The binder covers a surface of peptidyl-tRNA hydrolase made of two helical stretches, a strand and neighbouring loops, where a nonpolar patch lies among charged side chains. The binder is a 119-residue nanobody, numbered sequentially along its chain rather than by an antibody scheme. All structures and binding outcomes here are predicted, and none is measured.

Target sequence: MLETAAQETSPQKQPLVMQLIVRRDLLDTEAWGVGPLMAQTAHAAVAVIHETKQRPETVDYLDDLKNMHKVVMQTPSLVTLEKLAASLSNAEPPIPYHLWVEQPENVPTCLALAPNRRDKLIRKALDKSSCRLWKS

Starting nanobody, the first lead: QVKLQESGGGLVQPGESLTLSCAVSVRLEELEVMGWYRQAPGKQREMVASITSDGDTAYLDSVKGRFTVSRDNTKNTVKLQMNSLKPEDTAIYYCNAVEDYDDGFNYYWGQGTQVTVSS

## Mutant 1: D54Y/D56L/D103Y

The binder's CDR2 residues Asp54 and Asp56 form salt bridges with target Lys83, while Asp103 in CDR3 grazes target Gln74 and Lys135. For D54Y/D56L/D103Y, the model expects binding to hold, and the lead is unchanged. Tyr54 hydrogen-bonds to Lys83, both new CDR2 residues pack against it, and Tyr103 rests on Lys135. Packing along lysine's hydrocarbon stem may offset the lost charge pairs.

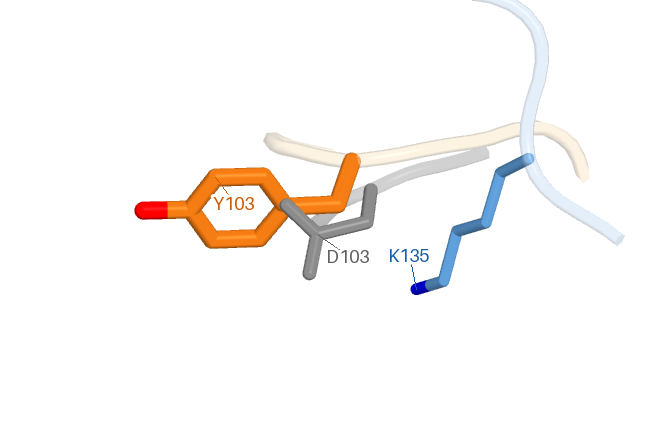
D103Y beside target Lys135, with the old side chain gray, the new one orange and the target blue. Each close-up shows one of several predicted models, with close polar atoms joined by dashes; the text goes by what most predictions agree on, which may be fewer bonds.

## Mutant 2: Y59R/D100G/F105D

Binder Tyr59 in CDR2 brushes target Leu78. In CDR3, Asp100 pairs with target Arg132, and Phe105 lies against target Arg24, Gln74, Thr75, Pro76 and Arg132. With Y59R/D100G/F105D, predicted affinity falls. Asp105 and binder Glu32 now pair with Arg132, but these salt bridges apparently cannot replace the ring's broad packing.

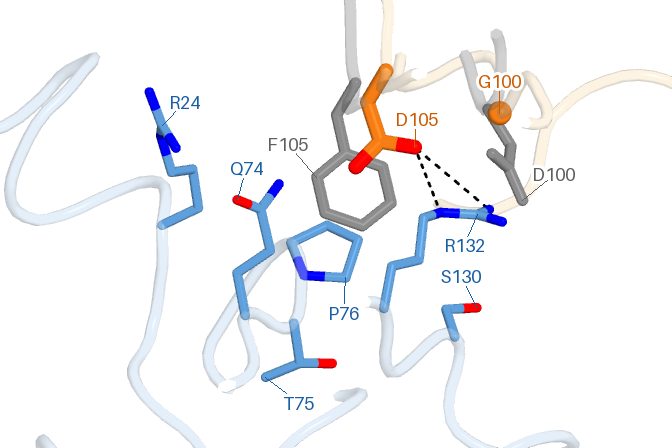
F105D and D100G with target Arg24, Pro76 and Arg132.

## Mutant 3: Y59L/D103N/F105D

Binder Tyr59 and Asp103, both marginal contacts, change along with the closely packed Phe105. Built from the current lead, this mutant is predicted to be much the weaker binder. It has no reliable docked position, and the missing ring is again a suspect.

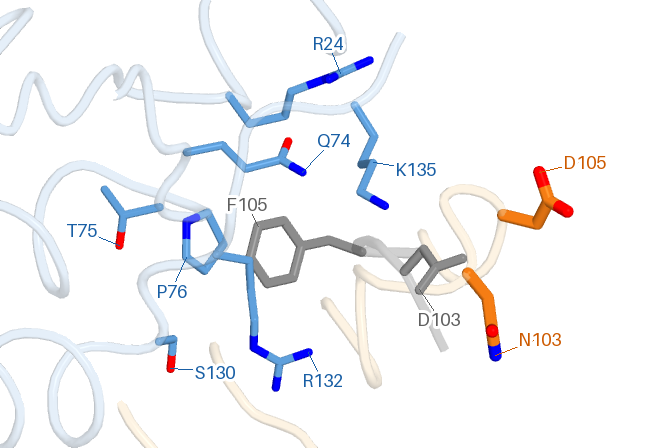
F105D and D103N, overlaid on the lead's pose, near target Gln74, Pro76 and Lys135.

## Mutant 4: D103G/Y107S

Binder Asp103 only skims the target. Tyr107, also in CDR3, hydrogen-bonds to the backbone of target Asp25 and Pro76 and packs against both, plus Asp28 and Thr29. Set against the current lead, D103G/Y107S is a far stronger binder in the prediction and becomes the lead.

Ser107 makes no stable contact and Gly103 hardly any, though binder Val33, Tyr37 and Gln44 gain packing on target Pro76, Asp25 and Ala31, respectively. The contacts do not readily explain so large a gain. Glycine may let CDR3 settle more comfortably, but neither substitution is tested alone.

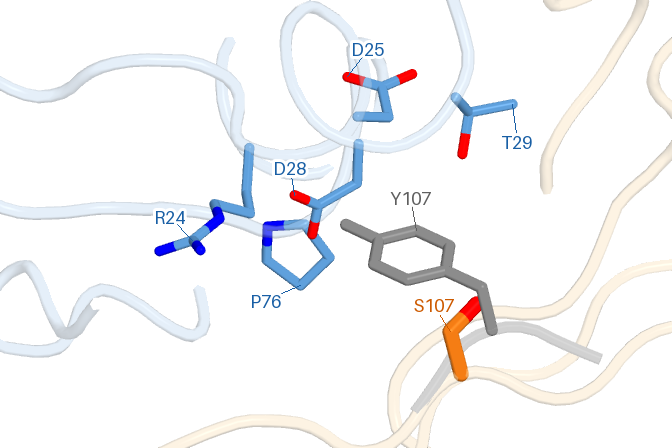
Y107S among target Asp25, Asp28, Thr29 and Pro76.

## Mutant 5: D54Q/D100Q/F105Q

Binder Asp54 and Asp100 pair with target Lys83 and Arg132, and Phe105 now sits against target Gln74, Pro76, Ser130 and Arg132. What happens to predicted binding is that it drops steeply. No dependable complex emerges, plausibly because glutamine supplies neither negative charge nor an aromatic face.

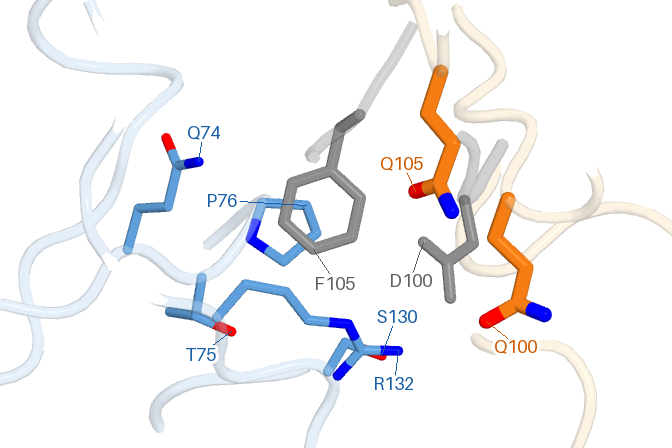
F105Q and D100Q, overlaid on the lead's pose, near target Pro76 and Arg132.

## Mutant 6: E32S/G104F/F105S

Binder Glu32 in CDR1 hydrogen-bonds to target Ser130, and Gly104 grazes target Gln74 beside the packed Phe105. Modelled binding under E32S/G104F/F105S is severely impaired. The docking is uncertain, and a ring one position earlier seems no substitute for Phe105.

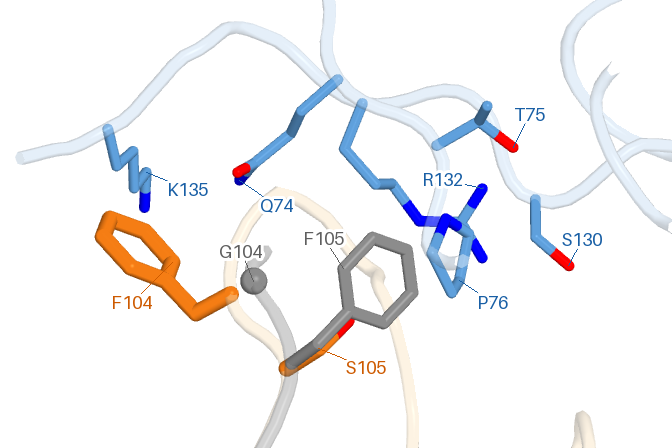
F105S and G104F, overlaid on the lead's pose, near target Gln74, Pro76 and Ser130.

## Mutant 7: E32D/V33G/F105E

Binder Glu32 bonds to target Ser130, Val33 covers target Pro76 and Val79, and Phe105 also touches Pro76. For E32D/V33G/F105E, the model expects binding to fall sharply. It finds no convincing placement, perhaps because two nonpolar contacts around Pro76 disappear together.

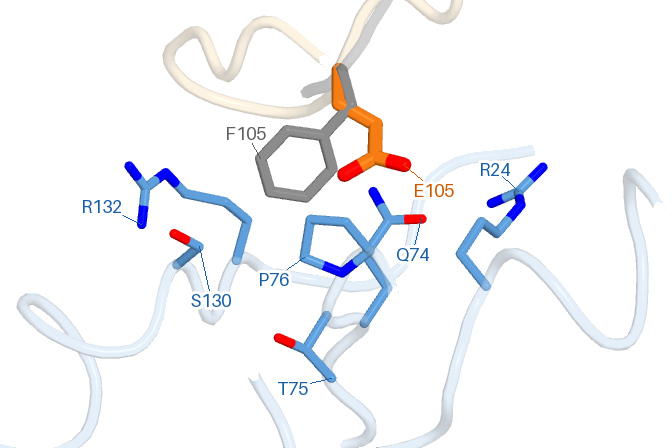
F105E, overlaid on the lead's pose, among target Gln74, Pro76 and Arg132.

## Mutant 8: T52Q/D56I

In the binder's CDR2, Thr52 rests on target Val79 and Asp56 pairs with target Lys83. With T52Q/D56I, computed affinity falls a long way. Ile56 packs on Val79 and Lys83, while Gln52 only brushes its surroundings. Since the first mutant tolerates a nonpolar residue at 56, losing threonine's compact fit is the likelier cause.

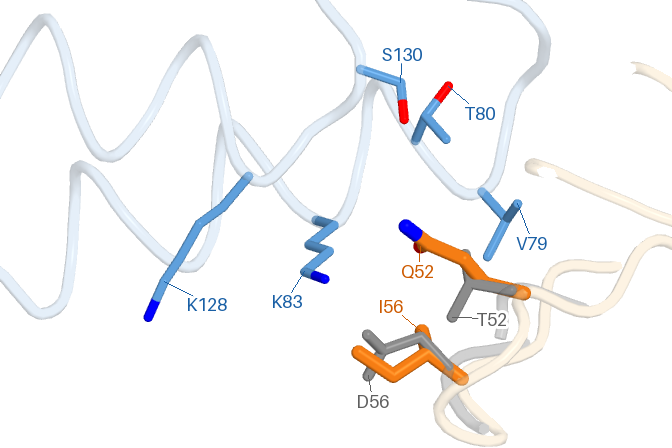
T52Q and D56I near target Val79, Thr80 and Lys83.

## Mutant 9: T57A/A58V/N106L

In CDR2, binder Thr57 skims target Val79 and Ala58 packs on target Leu78 and Val79. Asn106 in CDR3 has no lasting contact. Made from the current lead, this mutant is modelled as a far weaker binder. Val58 keeps the same partners and Leu106 finds none, while binder Tyr37 and Gln44 lose target Asp25 and Ala31. These shifts leave the size of the drop unexplained.

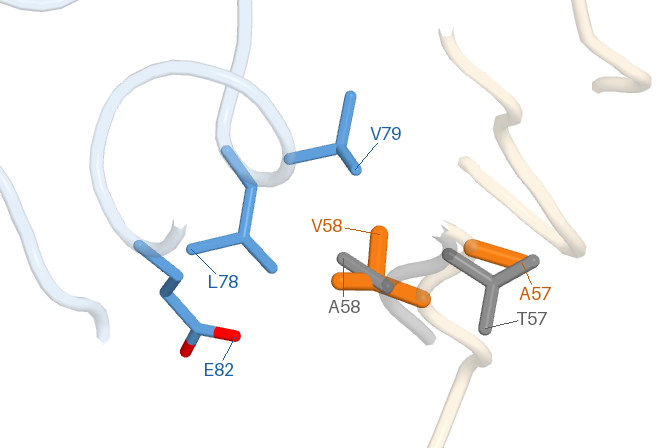
A58V and T57A beside target Leu78, Val79 and Glu82.

## Mutant 10: D100G/G103L/F105V

Within the binder's CDR3, Asp100 pairs with target Arg132, Gly103 lies lightly against the same loop, and Phe105 packs between Arg132 and target Pro76. Compared with the current lead, the mutant is expected to bind far more weakly. Its position is unresolved. Valine may be too small to replace the ring, although the salt bridge and glycine's flexibility are also gone.

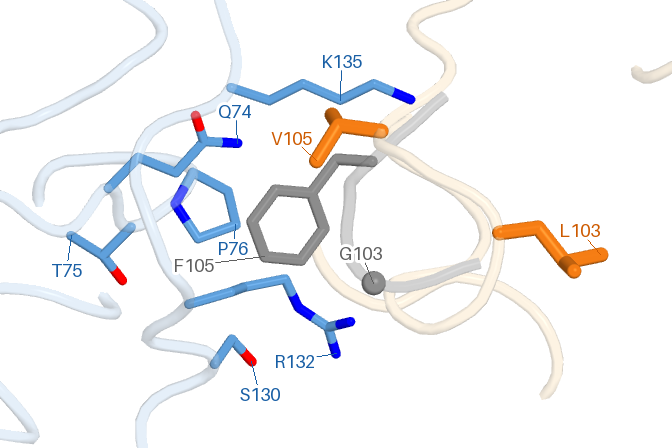
F105V and G103L near target Pro76, Arg132 and Lys135.

## Mutant 11: D56I/A58W/D100E

Binder Asp56 and Asp100 form salt bridges with target Lys83 and Arg132, and Ala58 touches target Leu78 and Val79. Here predicted binding goes up, and all three substitutions pass into the lead.

Ile56 packs on Lys83, Trp58 covers Leu78 and Val79, and the longer Glu100 both pairs with Arg132 and lies along it. Binder Asp102 gains a salt bridge to target Lys135. More buried nonpolar surface is a plausible reason, though the credit cannot be divided. The Tyr37 and Gln44 contacts lost in mutant 9 vanish here too, so they appear dispensable.

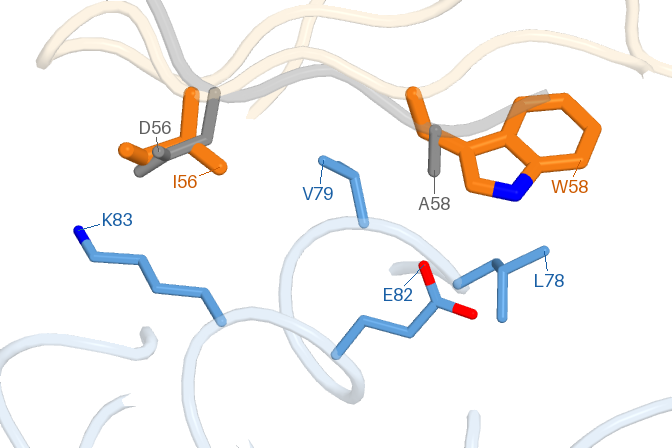
A58W and D56I with target Leu78, Val79 and Lys83.

## Mutant 12: G103V/F105H

The backbone of binder Gly103 now hydrogen-bonds to target Gln74, and Phe105 packs on target Arg24, Gln74, Thr75 and Pro76. Predicted binding under G103V/F105H is heavily impaired. No trustworthy pose results. Branched valine may restrict the loop, and histidine offers a smaller, more polar ring.

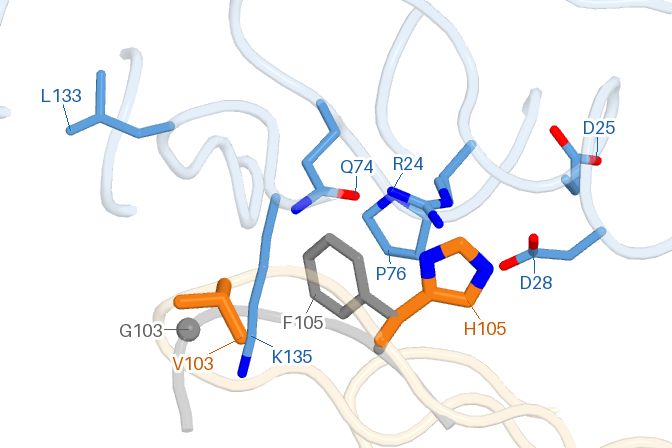
F105H and G103V, overlaid on the lead's pose, near target Arg24, Gln74 and Pro76.

## Mutant 13: V98A/G103P/F105Y

Binder Val98 in CDR3 and Phe105 both touch target Pro76, while Gly103 bonds to target Gln74. For V98A/G103P/F105Y, the model expects a large fall in binding. The complex is poorly defined. Proline could distort the loop, and alanine probably covers less of Pro76.

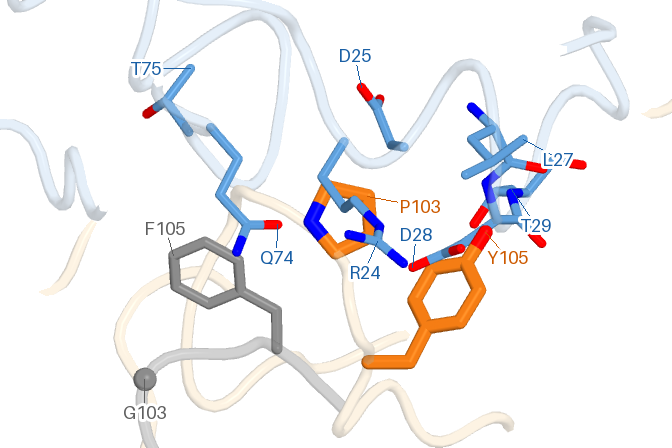
F105Y and G103P, overlaid on the lead's pose, near target Arg24, Gln74 and Thr75.

## Mutant 14: G103S/G104R/F105Y

Binder Gly103 and Phe105 both engage target Gln74, and Gly104 grazes it and target Lys135. With G103S/G104R/F105Y, modelled affinity drops markedly. The binder cannot be placed with confidence. Losing both glycines may strain the turn, and arginine brings positive charge to an already basic surface.

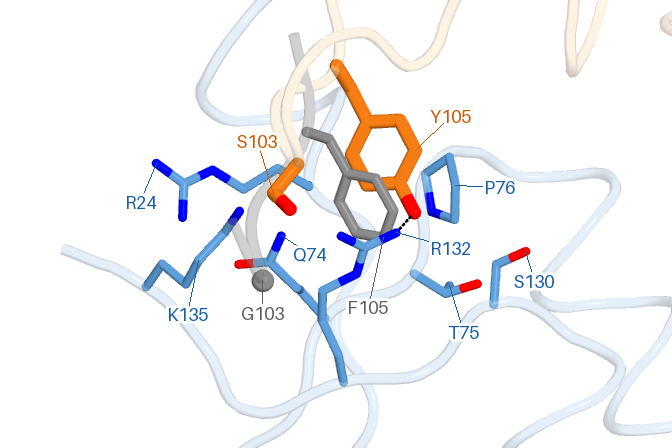
F105Y and G103S near target Gln74, Arg132 and Lys135.

## Mutant 15: E100D/F105W

Binder Glu100 packs and pairs with target Arg132, and Phe105 spans target Arg24 and Gln74 through Pro76. Derived from the current lead, this mutant is the weaker binder by prediction. Trp105 keeps the ring's partners and adds Arg132, while Asp100 retains only the salt bridge. Binder Val98 loses Pro76 and Asp102 loses its pairing with target Lys135, suggesting that the bulkier ring or shorter acid shifts the loop.

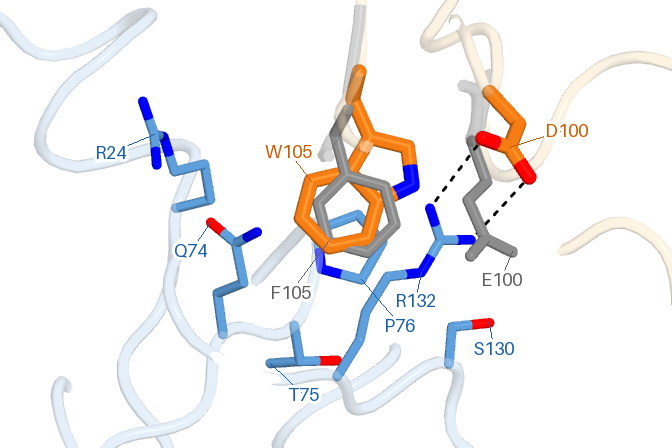
F105W and E100D with target Arg24, Pro76 and Arg132.

## Mutant 16: D54N/Y101F/F105Y

Binder Asp54 pairs with target Lys83, Tyr101 in CDR3 skims target Lys135, and Phe105 lies on the target around Pro76. Against the current lead, the mutant is computed to be a much weaker binder. Asn54 keeps a hydrogen bond to Lys83, Phe101 loses contact, and Tyr105 preserves the packing while bonding to the backbone of target Gln74 and Ser130. The contacts explain little, though the lost charge or a buried hydroxyl may be costly.

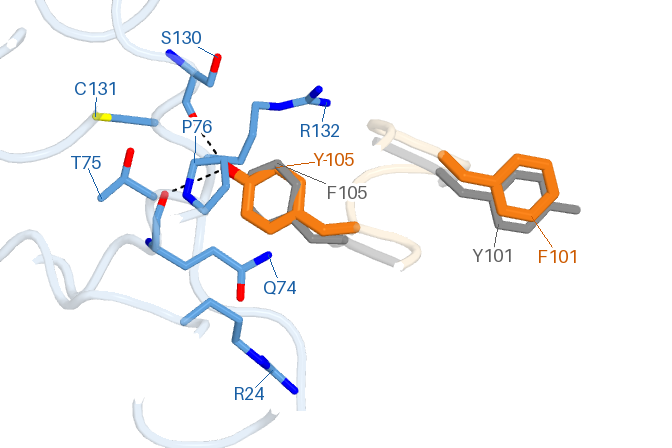
F105Y and Y101F near target Gln74, Pro76 and Ser130.

## Mutant 17: V33I/T52K/W58R

Binder Val33, Thr52 and Trp58 surround target Val79, with Val33 also touching target Pro76 and Ser77, and Trp58 touching Leu78. What happens to expected binding is a steep decline. No credible docking remains, probably because two positive charges arrive on a nonpolar patch beside target Lys83.

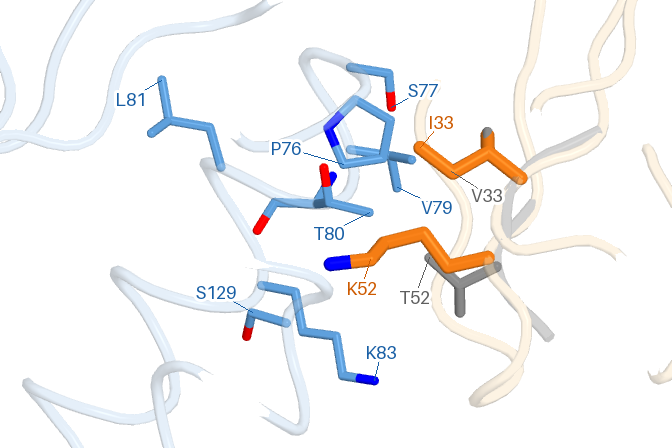
V33I and T52K, overlaid on the lead's pose, near target Pro76, Val79 and Lys83.

## Mutant 18: E32L/G104N/S107Y

Binder Glu32 hydrogen-bonds to target Ser130, Gly104 grazes target Gln74 and Lys135, and Ser107 has no stable partner. Predicted binding under E32L/G104N/S107Y is improved, and the mutant becomes the lead.

Leu32 gives up the hydrogen bond, while Asn104 bonds to Gln74 and packs on Lys135. The restored Tyr107 recovers its backbone hydrogen bonds to target Asp25 and Pro76 and its packing from Asp25 to Pro76 by way of Asp28 and Thr29. These additions plausibly outweigh the loss, and hint that mutant 4 owes more to Gly103 than to Ser107.

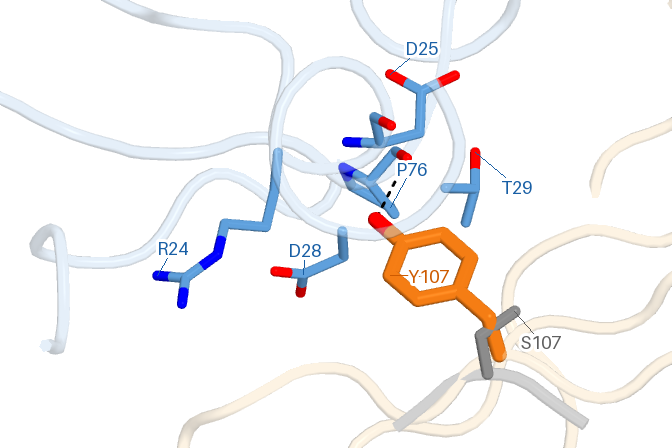
S107Y among target Asp25, Asp28, Thr29 and Pro76.

## What the target favors

Mutant 18 is the best design overall. It carries E32L/D56I/A58W/D100E/D103G/G104N, has a confidently modelled interface, and is predicted to bind far better than the start.

Final sequence: QVKLQESGGGLVQPGESLTLSCAVSVRLEELLVMGWYRQAPGKQREMVASITSDGITWYLDSVKGRFTVSRDNTKNTVKLQMNSLKPEDTAIYYCNAVEEYDGNFNYYWGQGTQVTVSS

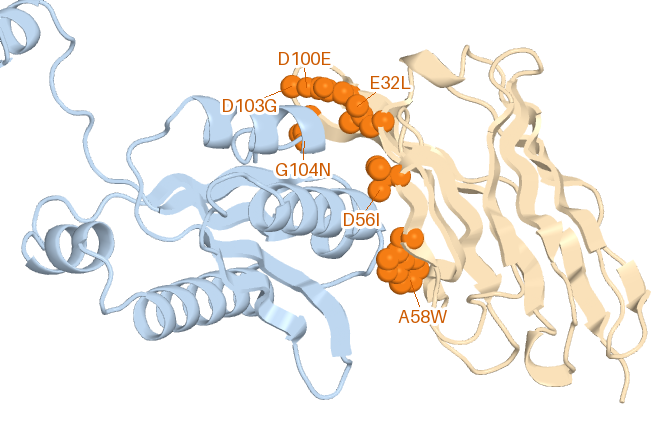
The final complex, with the target pale blue, the binder pale orange and side chains that differ from the start as orange spheres.

The predictions favor phenylalanine at binder position 105, against target Arg24 and Gln74 through Pro76. Every mutant replacing it fares worse, even with another aromatic, although each carries other substitutions too. Around it, the preferred CDR3 has valine at 98 on Pro76, glutamate at 100 along Arg132, flexible glycine at 103 and asparagine at 104 bonding to Gln74. Tyrosine at 107 bridges the Asp25 helix and Pro76, but is not indispensable.

Over target Leu78 and Val79, the predictions favor compact Val33 and Thr52 from the binder, with a broad tryptophan at 58. Target Lys83 suits an acid at binder position 54 and accepts nonpolar packing from 56. They argue against long polar or positive side chains over Val79, against giving up the Phe105 ring for extra polar contacts, and, more tentatively, against stiffening the turn at 103.